# Side-chain recognition between a nanobody and a HIT domain protein

The site on this HIT domain-containing protein, from the Microgenomates group, poses a problem of mixed chemistry. Lysines and acidic residues lie among nonpolar side chains, spread over helices, a strand and loops. A binder must cover the nonpolar surface without stranding the charges beside it.

Target sequence: MVKDCIFCQEIEDIKHNKIDPFFVTELKTGYVSLGHNQYYRGYCLFISKIHASELHKLDSEFKKQFLIEMALVGEVIHTSFQPKKINIELLGNSHPHLHWHIIPRYKHDILPKIPVWNNSEFLKNKKRPSESQLNSLKKVLLYGFDTILKG

Starting nanobody: QVQLQESGGGLVQAGDSLRLSCAASGRTDIILTMGWFRQAPGKEREFVAASLVLPRYADSVKGRFTISRNNAKNTVYLQMNSLKPEDTAVYYCVALNFTIRSGGIRVSQVDYWGQGTQVTVSS

Predicted complex (target, then binder):
Amino acid sequence: MVKDCIFCQEIEDIKHNKIDPFFVTELKTGYVSLGHNQYYRGYCLFISKIHASELHKLDSEFKKQFLIEMALVGEVIHTSFQPKKINIELLGNSHPHLHWHIIPRYKHDILPKIPVWNNSEFLKNKKRPSESQLNSLKKVLLYGFDTILKG
Amino acid sequence: QVQLQESGGGLVQAGDSLRLSCAASGRTDIILTMGWFRQAPGKEREFVAASLVLPRYADSVKGRFTISRNNAKNTVYLQMNSLKPEDTAVYYCVALNFTIRSGGIRVSQVDYWGQGTQVTVSS
Repeated sequence: MVKDCIFCQEIEDIKHNKIDPFFVTELKTGYVSLGHNQYYRGYCLFISKIHASELHKLDSEFKKQFLIEMALVGEVIHTSFQPKKINIELLGNSHPHLHWHIIPRYKHDILPKIPVWNNSEFLKNKKRPSESQLNSLKKVLLYGFDTILKG
Repeated sequence: QVQLQESGGGLVQAGDSLRLSCAASGRTDIILTMGWFRQAPGKEREFVAASLVLPRYADSVKGRFTISRNNAKNTVYLQMNSLKPEDTAVYYCVALNFTIRSGGIRVSQVDYWGQGTQVTVSS
């Protein structure tokens, strides 16, 4: 485990079954969690199980599956929340451990045509969901995963 | 407020297959995880399988048992293949109002238990 990596610590917490109300599910190559700021409803992170700073540093088979699963998460979010668009972003300047931001964009959002990181309301006005709202979001997502993988 | 009803148990020969079903009723809106435990005579209840996006299995059943579900019917299934006499147990359906993050389900984590269905595997 990389000592100063917040995502490596998160993975260790998952292995020790620490309670995290934002955790949604494990996939083969990563973990799906709800973003703590639900300004964009259904915003999720998809966090690689492998600590790597770039896609090209991943083993070929893991990389293929990681990309497929990232697309799967995007499809589940789209089916579950019916946004106008999904933004899928691999950034990592502050935290280089590979993680995707998967962010639904809605027709009546403020400033719908700019990057989410340029929307000061998203950045300043965190919308931390209640436990009830989290459980609802998770149930919708888990139903979506079951439906798509089943079928 | 959640009721779990198992079915499909019975007496079979070693090597046979059996399929268990568990239908949930009542407040199914709060259920996030379903799964199976079993209890052999004179033993403690042990985890068998959990219906997660990546299903979880006890080592003793991995490769032989398959958990699946039908969300429209609030029903979970346990397909048990290549049954052995040591699989003889009462099988309990379980439900949780949260998602487990790692490993199997521990007894202390279970919010709702079914009544159980007997599976007996003879030599």

Numbering is sequential along each chain. All structures and changes in binding are predicted, not measured. Each mutant is made from, and compared with, the reference: the best design so far, initially the starting nanobody.

## 1. I30S+L32T

Here I30S+L32T is examined, and predicted binding is greatly diminished. In the binder's CDR1, I30 has no steady contact, while L32 packs against target K139. Shorter, polar threonine may cover the lysine's hydrocarbon stem poorly, but neither mutation is isolated. The mutant has no reliable pose, so its contacts are unknown.

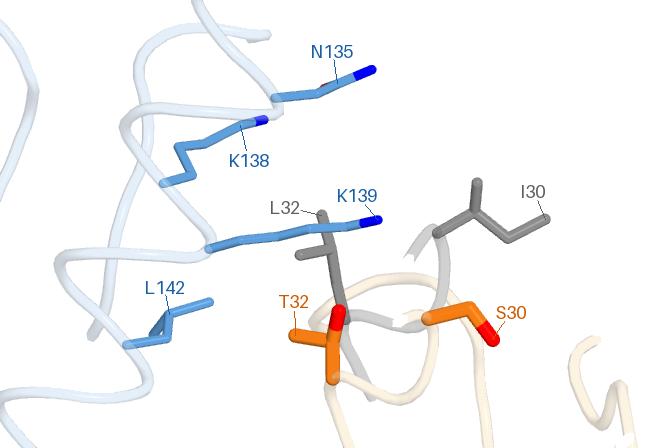
I30S+L32T near target N135, K138, K139 and L142, with old side chains gray, new ones orange and target residues blue. These views use one predicted model apiece and draw its polar contacts as dashes; only those that persist from model to model count as bonds in the text.

## 2. L32Y+L54R

Given L32Y+L54R, the binder is predicted to bind far worse. L32 rests on target K139, and L54, in CDR2, on target E26, L27 and K28. Tyrosine adds bulk and arginine brings positive charge toward K28; either could explain why no clear pose emerges.

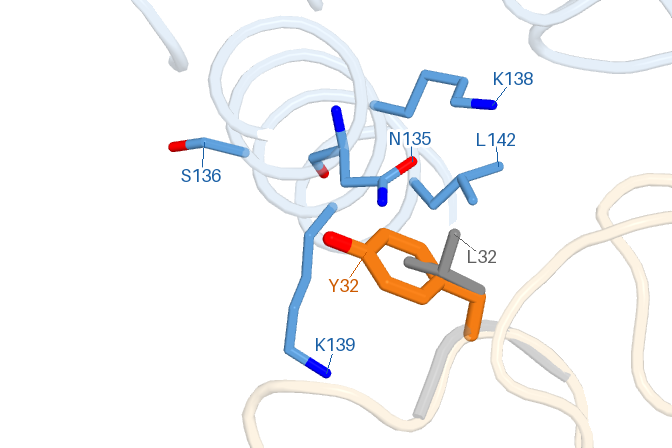
L32Y, overlaid on the earlier pose, near target K138, K139 and L142.

## 3. L54I+S102A

The pair L54I+S102A falls far below the reference in predicted binding, with no dependable pose. Isoleucine moves the branch of the side chain lying against target E26 to K28. In CDR3, S102 packs on target I14 and K15 and hydrogen-bonds to N17 through its backbone, which alanine could still do. Their separate effects are unresolved.

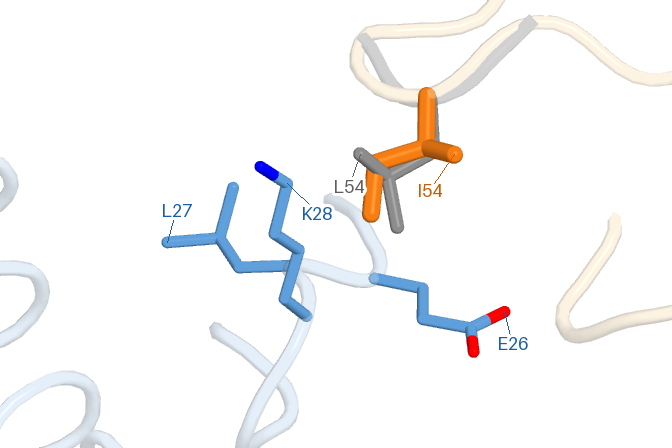
L54I beside target E26, L27 and K28.

## 4. Q109M

With Q109M, modelled binding drops sharply and the pose becomes uncertain. Q109, in CDR3, only grazes target N17. Methionine replaces a polar amide with a nonpolar chain, but so faint a contact does not explain the loss.

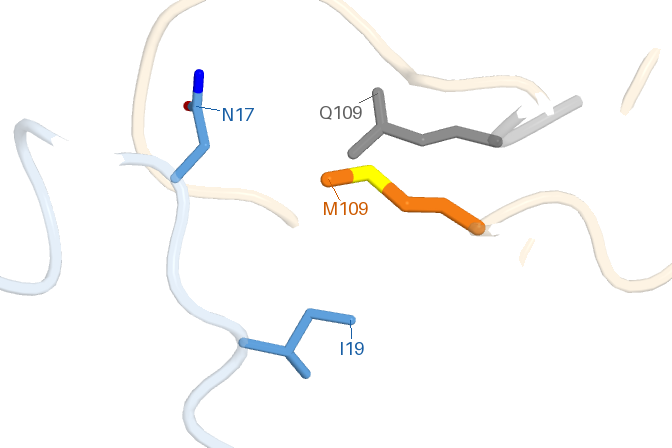
Q109M near target N17 and I19.

## 5. I31F+L32T

A binder carrying I31F+L32T is expected to bind far worse and cannot be placed reliably. Both CDR1 residues meet target K139, I31 by a backbone hydrogen bond and L32 by packing. Threonine at 32 again accompanies a loss, though the added ring could also disturb the loop.

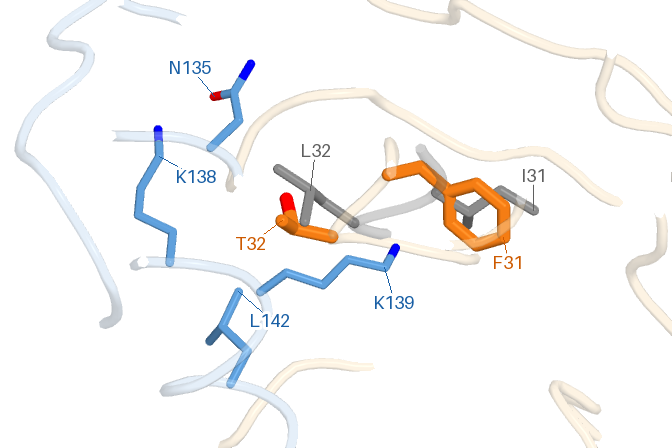
I31F+L32T near target K138, K139 and L142.

## 6. L32A+I100V

Against the reference, L32A+I100V is computed to underperform badly, with no settled pose. Alanine removes most of the side chain touching target K139, while valine trims a CDR3 residue that merely brushes target N17 and F23. The former seems the likelier cause, but is not isolated.

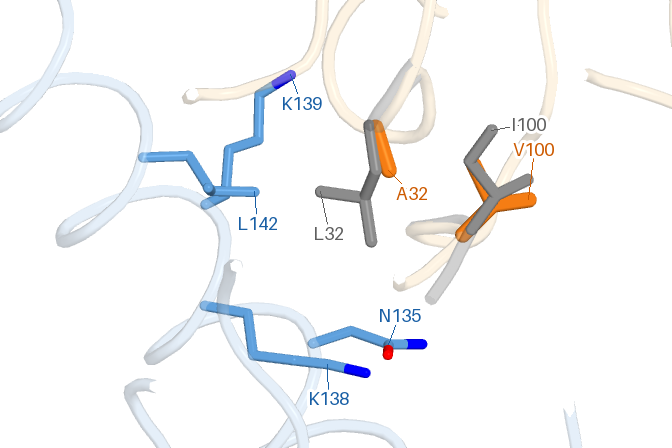
L32A+I100V, overlaid on the earlier pose, with target K138, K139 and L142.

## 7. V53Y+R101Q

Under V53Y+R101Q, predicted binding is much reduced and the pose undetermined. V53, in CDR2, packs against target T25, L27 and F145. R101, in CDR3, lies along target I14, K18, D20 and F23, forms a salt bridge with D20, and hydrogen-bonds to N17 and the K18 backbone. Tyrosine may crowd the first site, and glutamine lacks the charge used at the second.

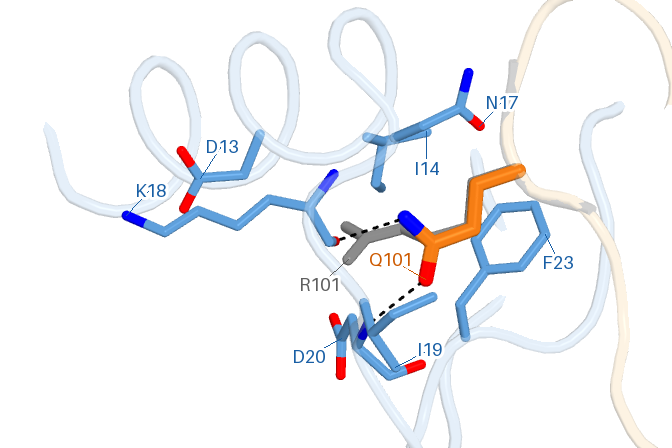
R101Q among target I14, N17, K18, D20 and F23.

## 8. T28I+I31F

If given T28I+I31F, the binder is expected to bind much less well. Both original CDR1 residues hydrogen-bond to target K139 through their backbones. Larger side chains could shift that backbone, but without a trustworthy mutant pose this remains conjecture.

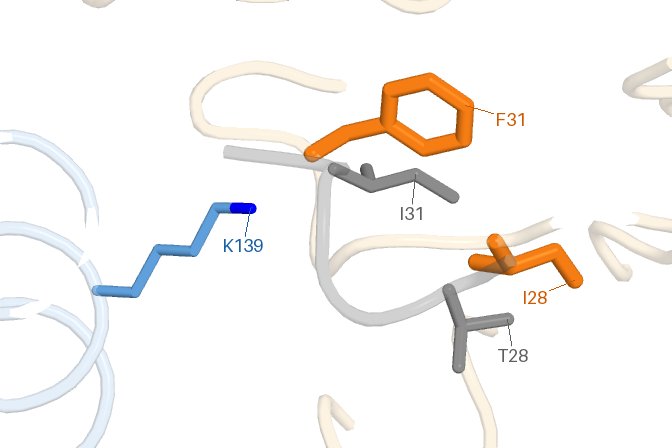
T28I+I31F beside target K139.

## 9. R101M

The mutation R101M underperforms the reference in predicted binding and leaves the pose in doubt. Methionine keeps a long chain that could lie on target I14 and F23, but cannot pair with D20 or donate a side-chain hydrogen bond. Packing alone appears insufficient here.

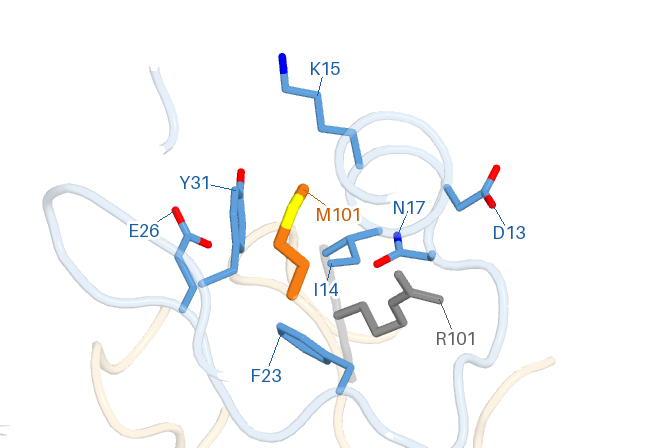
R101M near target D13, I14, N17 and F23.

## 10. L54S

Next is L54S, which greatly weakens modelled binding and yields no convincing pose. Small, polar serine probably cannot replace leucine's packing against target L27 and the stems of E26 and K28.

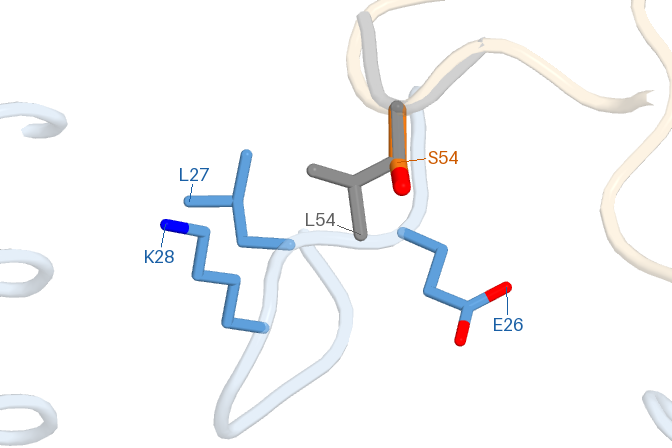
L54S, overlaid on the earlier pose, beside target E26, L27 and K28.

## 11. L54R+Q109S

With L54R+Q109S, the binder is expected to bind far worse, and its placement is unclear. Arginine could in principle pair with target E26, but binder R56 already does, and target K28 may repel it. Shortening Q109, which skims target N17, may also contribute.

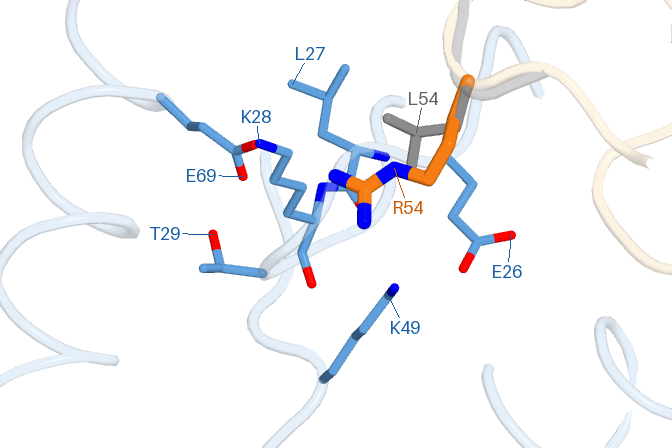
L54R, overlaid on the earlier pose, near target E26, L27, K28 and E69.

## 12. L54V

In predicted binding, L54V trails the reference widely, with no firm pose. Valine is nonpolar, but is shorter than leucine and branches nearer the backbone. The surface from target E26 to K28 thus seems to need a particular shape as well as hydrophobicity.

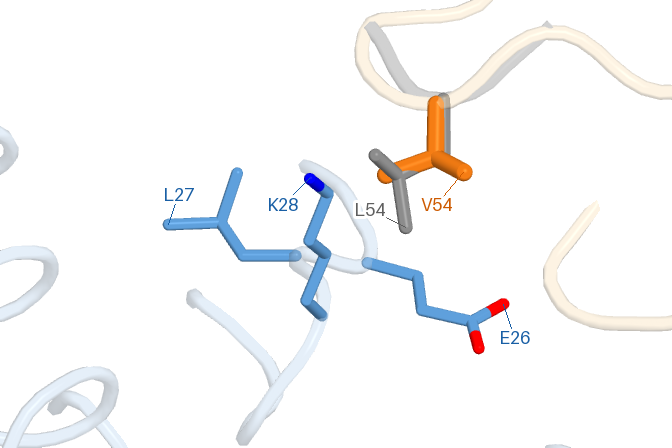
L54V beside target E26, L27 and K28.

## 13. V53F

When V53F is examined, computed binding falls steeply and no pose is well supported. Valine fits against target T25, L27 and F145. An aromatic ring suits that chemistry but is probably too large, as tyrosine may have been.

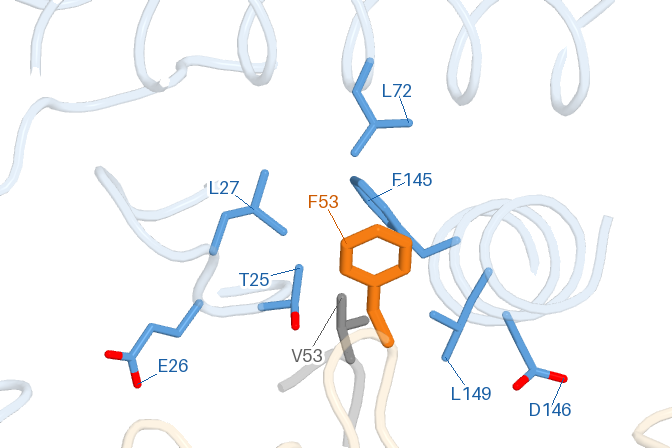
V53F among target T25, L27, F145 and L149.

## 14. I30S+F98R

Given I30S+F98R, the binder is predicted to bind better, and this mutant becomes the reference. Neither original residue has a steady target contact. S30 still has none, and R98, in CDR3, just reaches target I19. Nearby, binder T99 gains a hydrogen bond to the backbone of target F23 and packs on V24. Meanwhile binder V53 loses target L27, and R101 loses its packing and hydrogen bond with target K18.

Replacing two nonpolar residues with polar ones may let the loops settle differently, though neither mutation can be credited alone. That I30S is tolerated here points toward L32T as the liability in mutant 1.

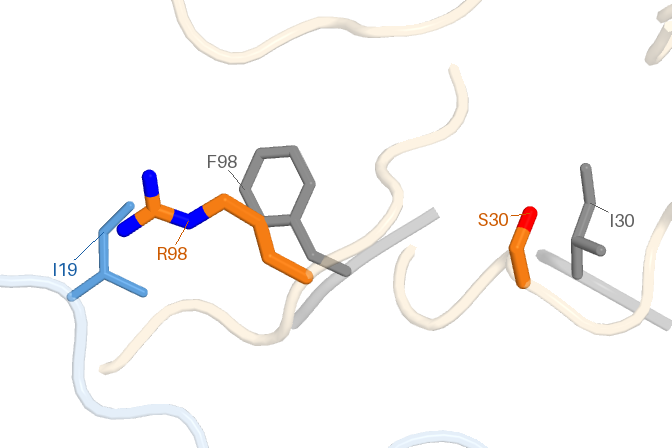
I30S+F98R, with target I19.

## 15. L54A

Set against the new reference, L54A is predicted to do far worse and lacks a credible pose. L54 now packs on target L27 and K28, which a methyl group probably cannot reach. This agrees with serine and valine.

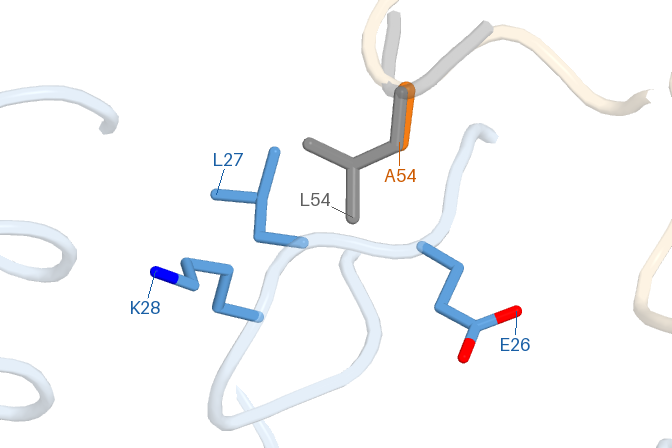
L54A beside target E26, L27 and K28.

## 16. I31A+R56E

The combination I31A+R56E strongly diminishes predicted binding and leaves the pose unresolved. I31 now touches target K139 only lightly, whereas R56, in CDR2, forms a salt bridge with target E26. Glutamate would turn that attraction into repulsion, a plausible but unisolated cause.

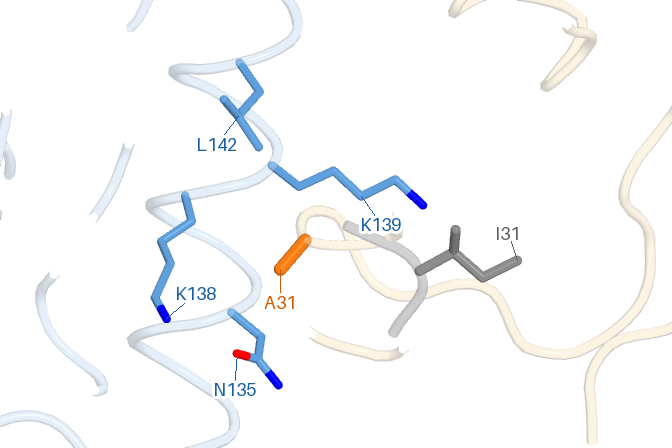
I31A, overlaid on the earlier pose, near target K138, K139 and L142.

## 17. T99V

If the binder is given T99V, it is predicted to bind better, and the mutation is carried into the reference. Valine exchanges threonine's hydroxyl for a methyl group. It keeps the packing on target F23 but loses the hydrogen bond to that residue's backbone and the contact with V24.

Binder R101, meanwhile, gains a salt bridge with target E10 and hydrogen bonds to N17 and the K18 backbone. Giving up one polar contact may free CDR3 to seat its arginine better.

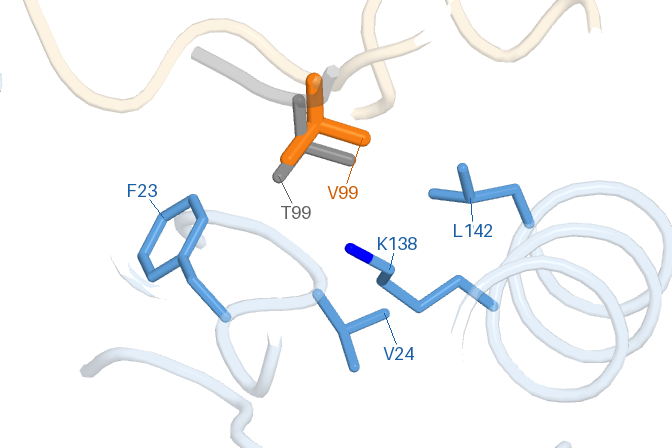
T99V near target F23, V24, K138 and L142.

## 18. L32N

The mutant L32N falls far short of the reference in modelled binding, with no secure pose. L32 now packs against target K138, K139 and L142. Asparagine is similar in size but polar, so the loss suggests that these lysine stems and their leucine neighbor need a nonpolar partner. The paired threonine, tyrosine and alanine mutants suggest that shape matters too.

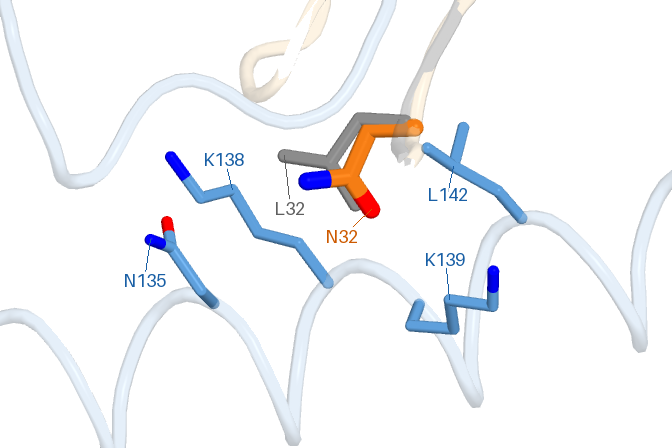
L32N among target N135, K138, K139 and L142.

## What the target asks of a binder

The best design carries I30S+F98R+T99V. It is predicted to bind far better than the starting nanobody, with moderate confidence in the interface.

Final sequence: QVQLQESGGGLVQAGDSLRLSCAASGRTDSILTMGWFRQAPGKEREFVAASLVLPRYADSVKGRFTISRNNAKNTVYLQMNSLKPEDTAVYYCVALNRVIRSGGIRVSQVDYWGQGTQVTVSS

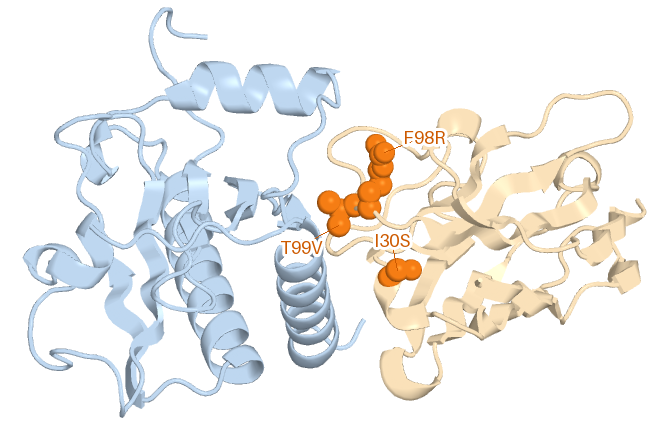
The final complex, with the target pale blue, the binder pale orange and the changed side chains as orange spheres.

The predictions favor closely fitted aliphatic side chains on the binder: L32 against target K138, K139 and L142, V53 against T25 and F145, L54 against E26 to K28, and V99 against F23. They favor arginine facing the target's acids, with R101 pairing with E10 and D20 and, on less direct evidence, R56 with E26. Polar residues at binder positions 30 and 98 are favored as a pair.

The modelled interface also retains hydrogen bonds from the backbones of binder T28 and I31 to target K139, from the S102 backbone to N17, and from framework N71 to D146.

The predictions disfavor a polar residue at binder position 32, an aromatic ring at 53, a shorter side chain at 54, loss of charge at 101 and, for unexplained reasons, methionine at 109.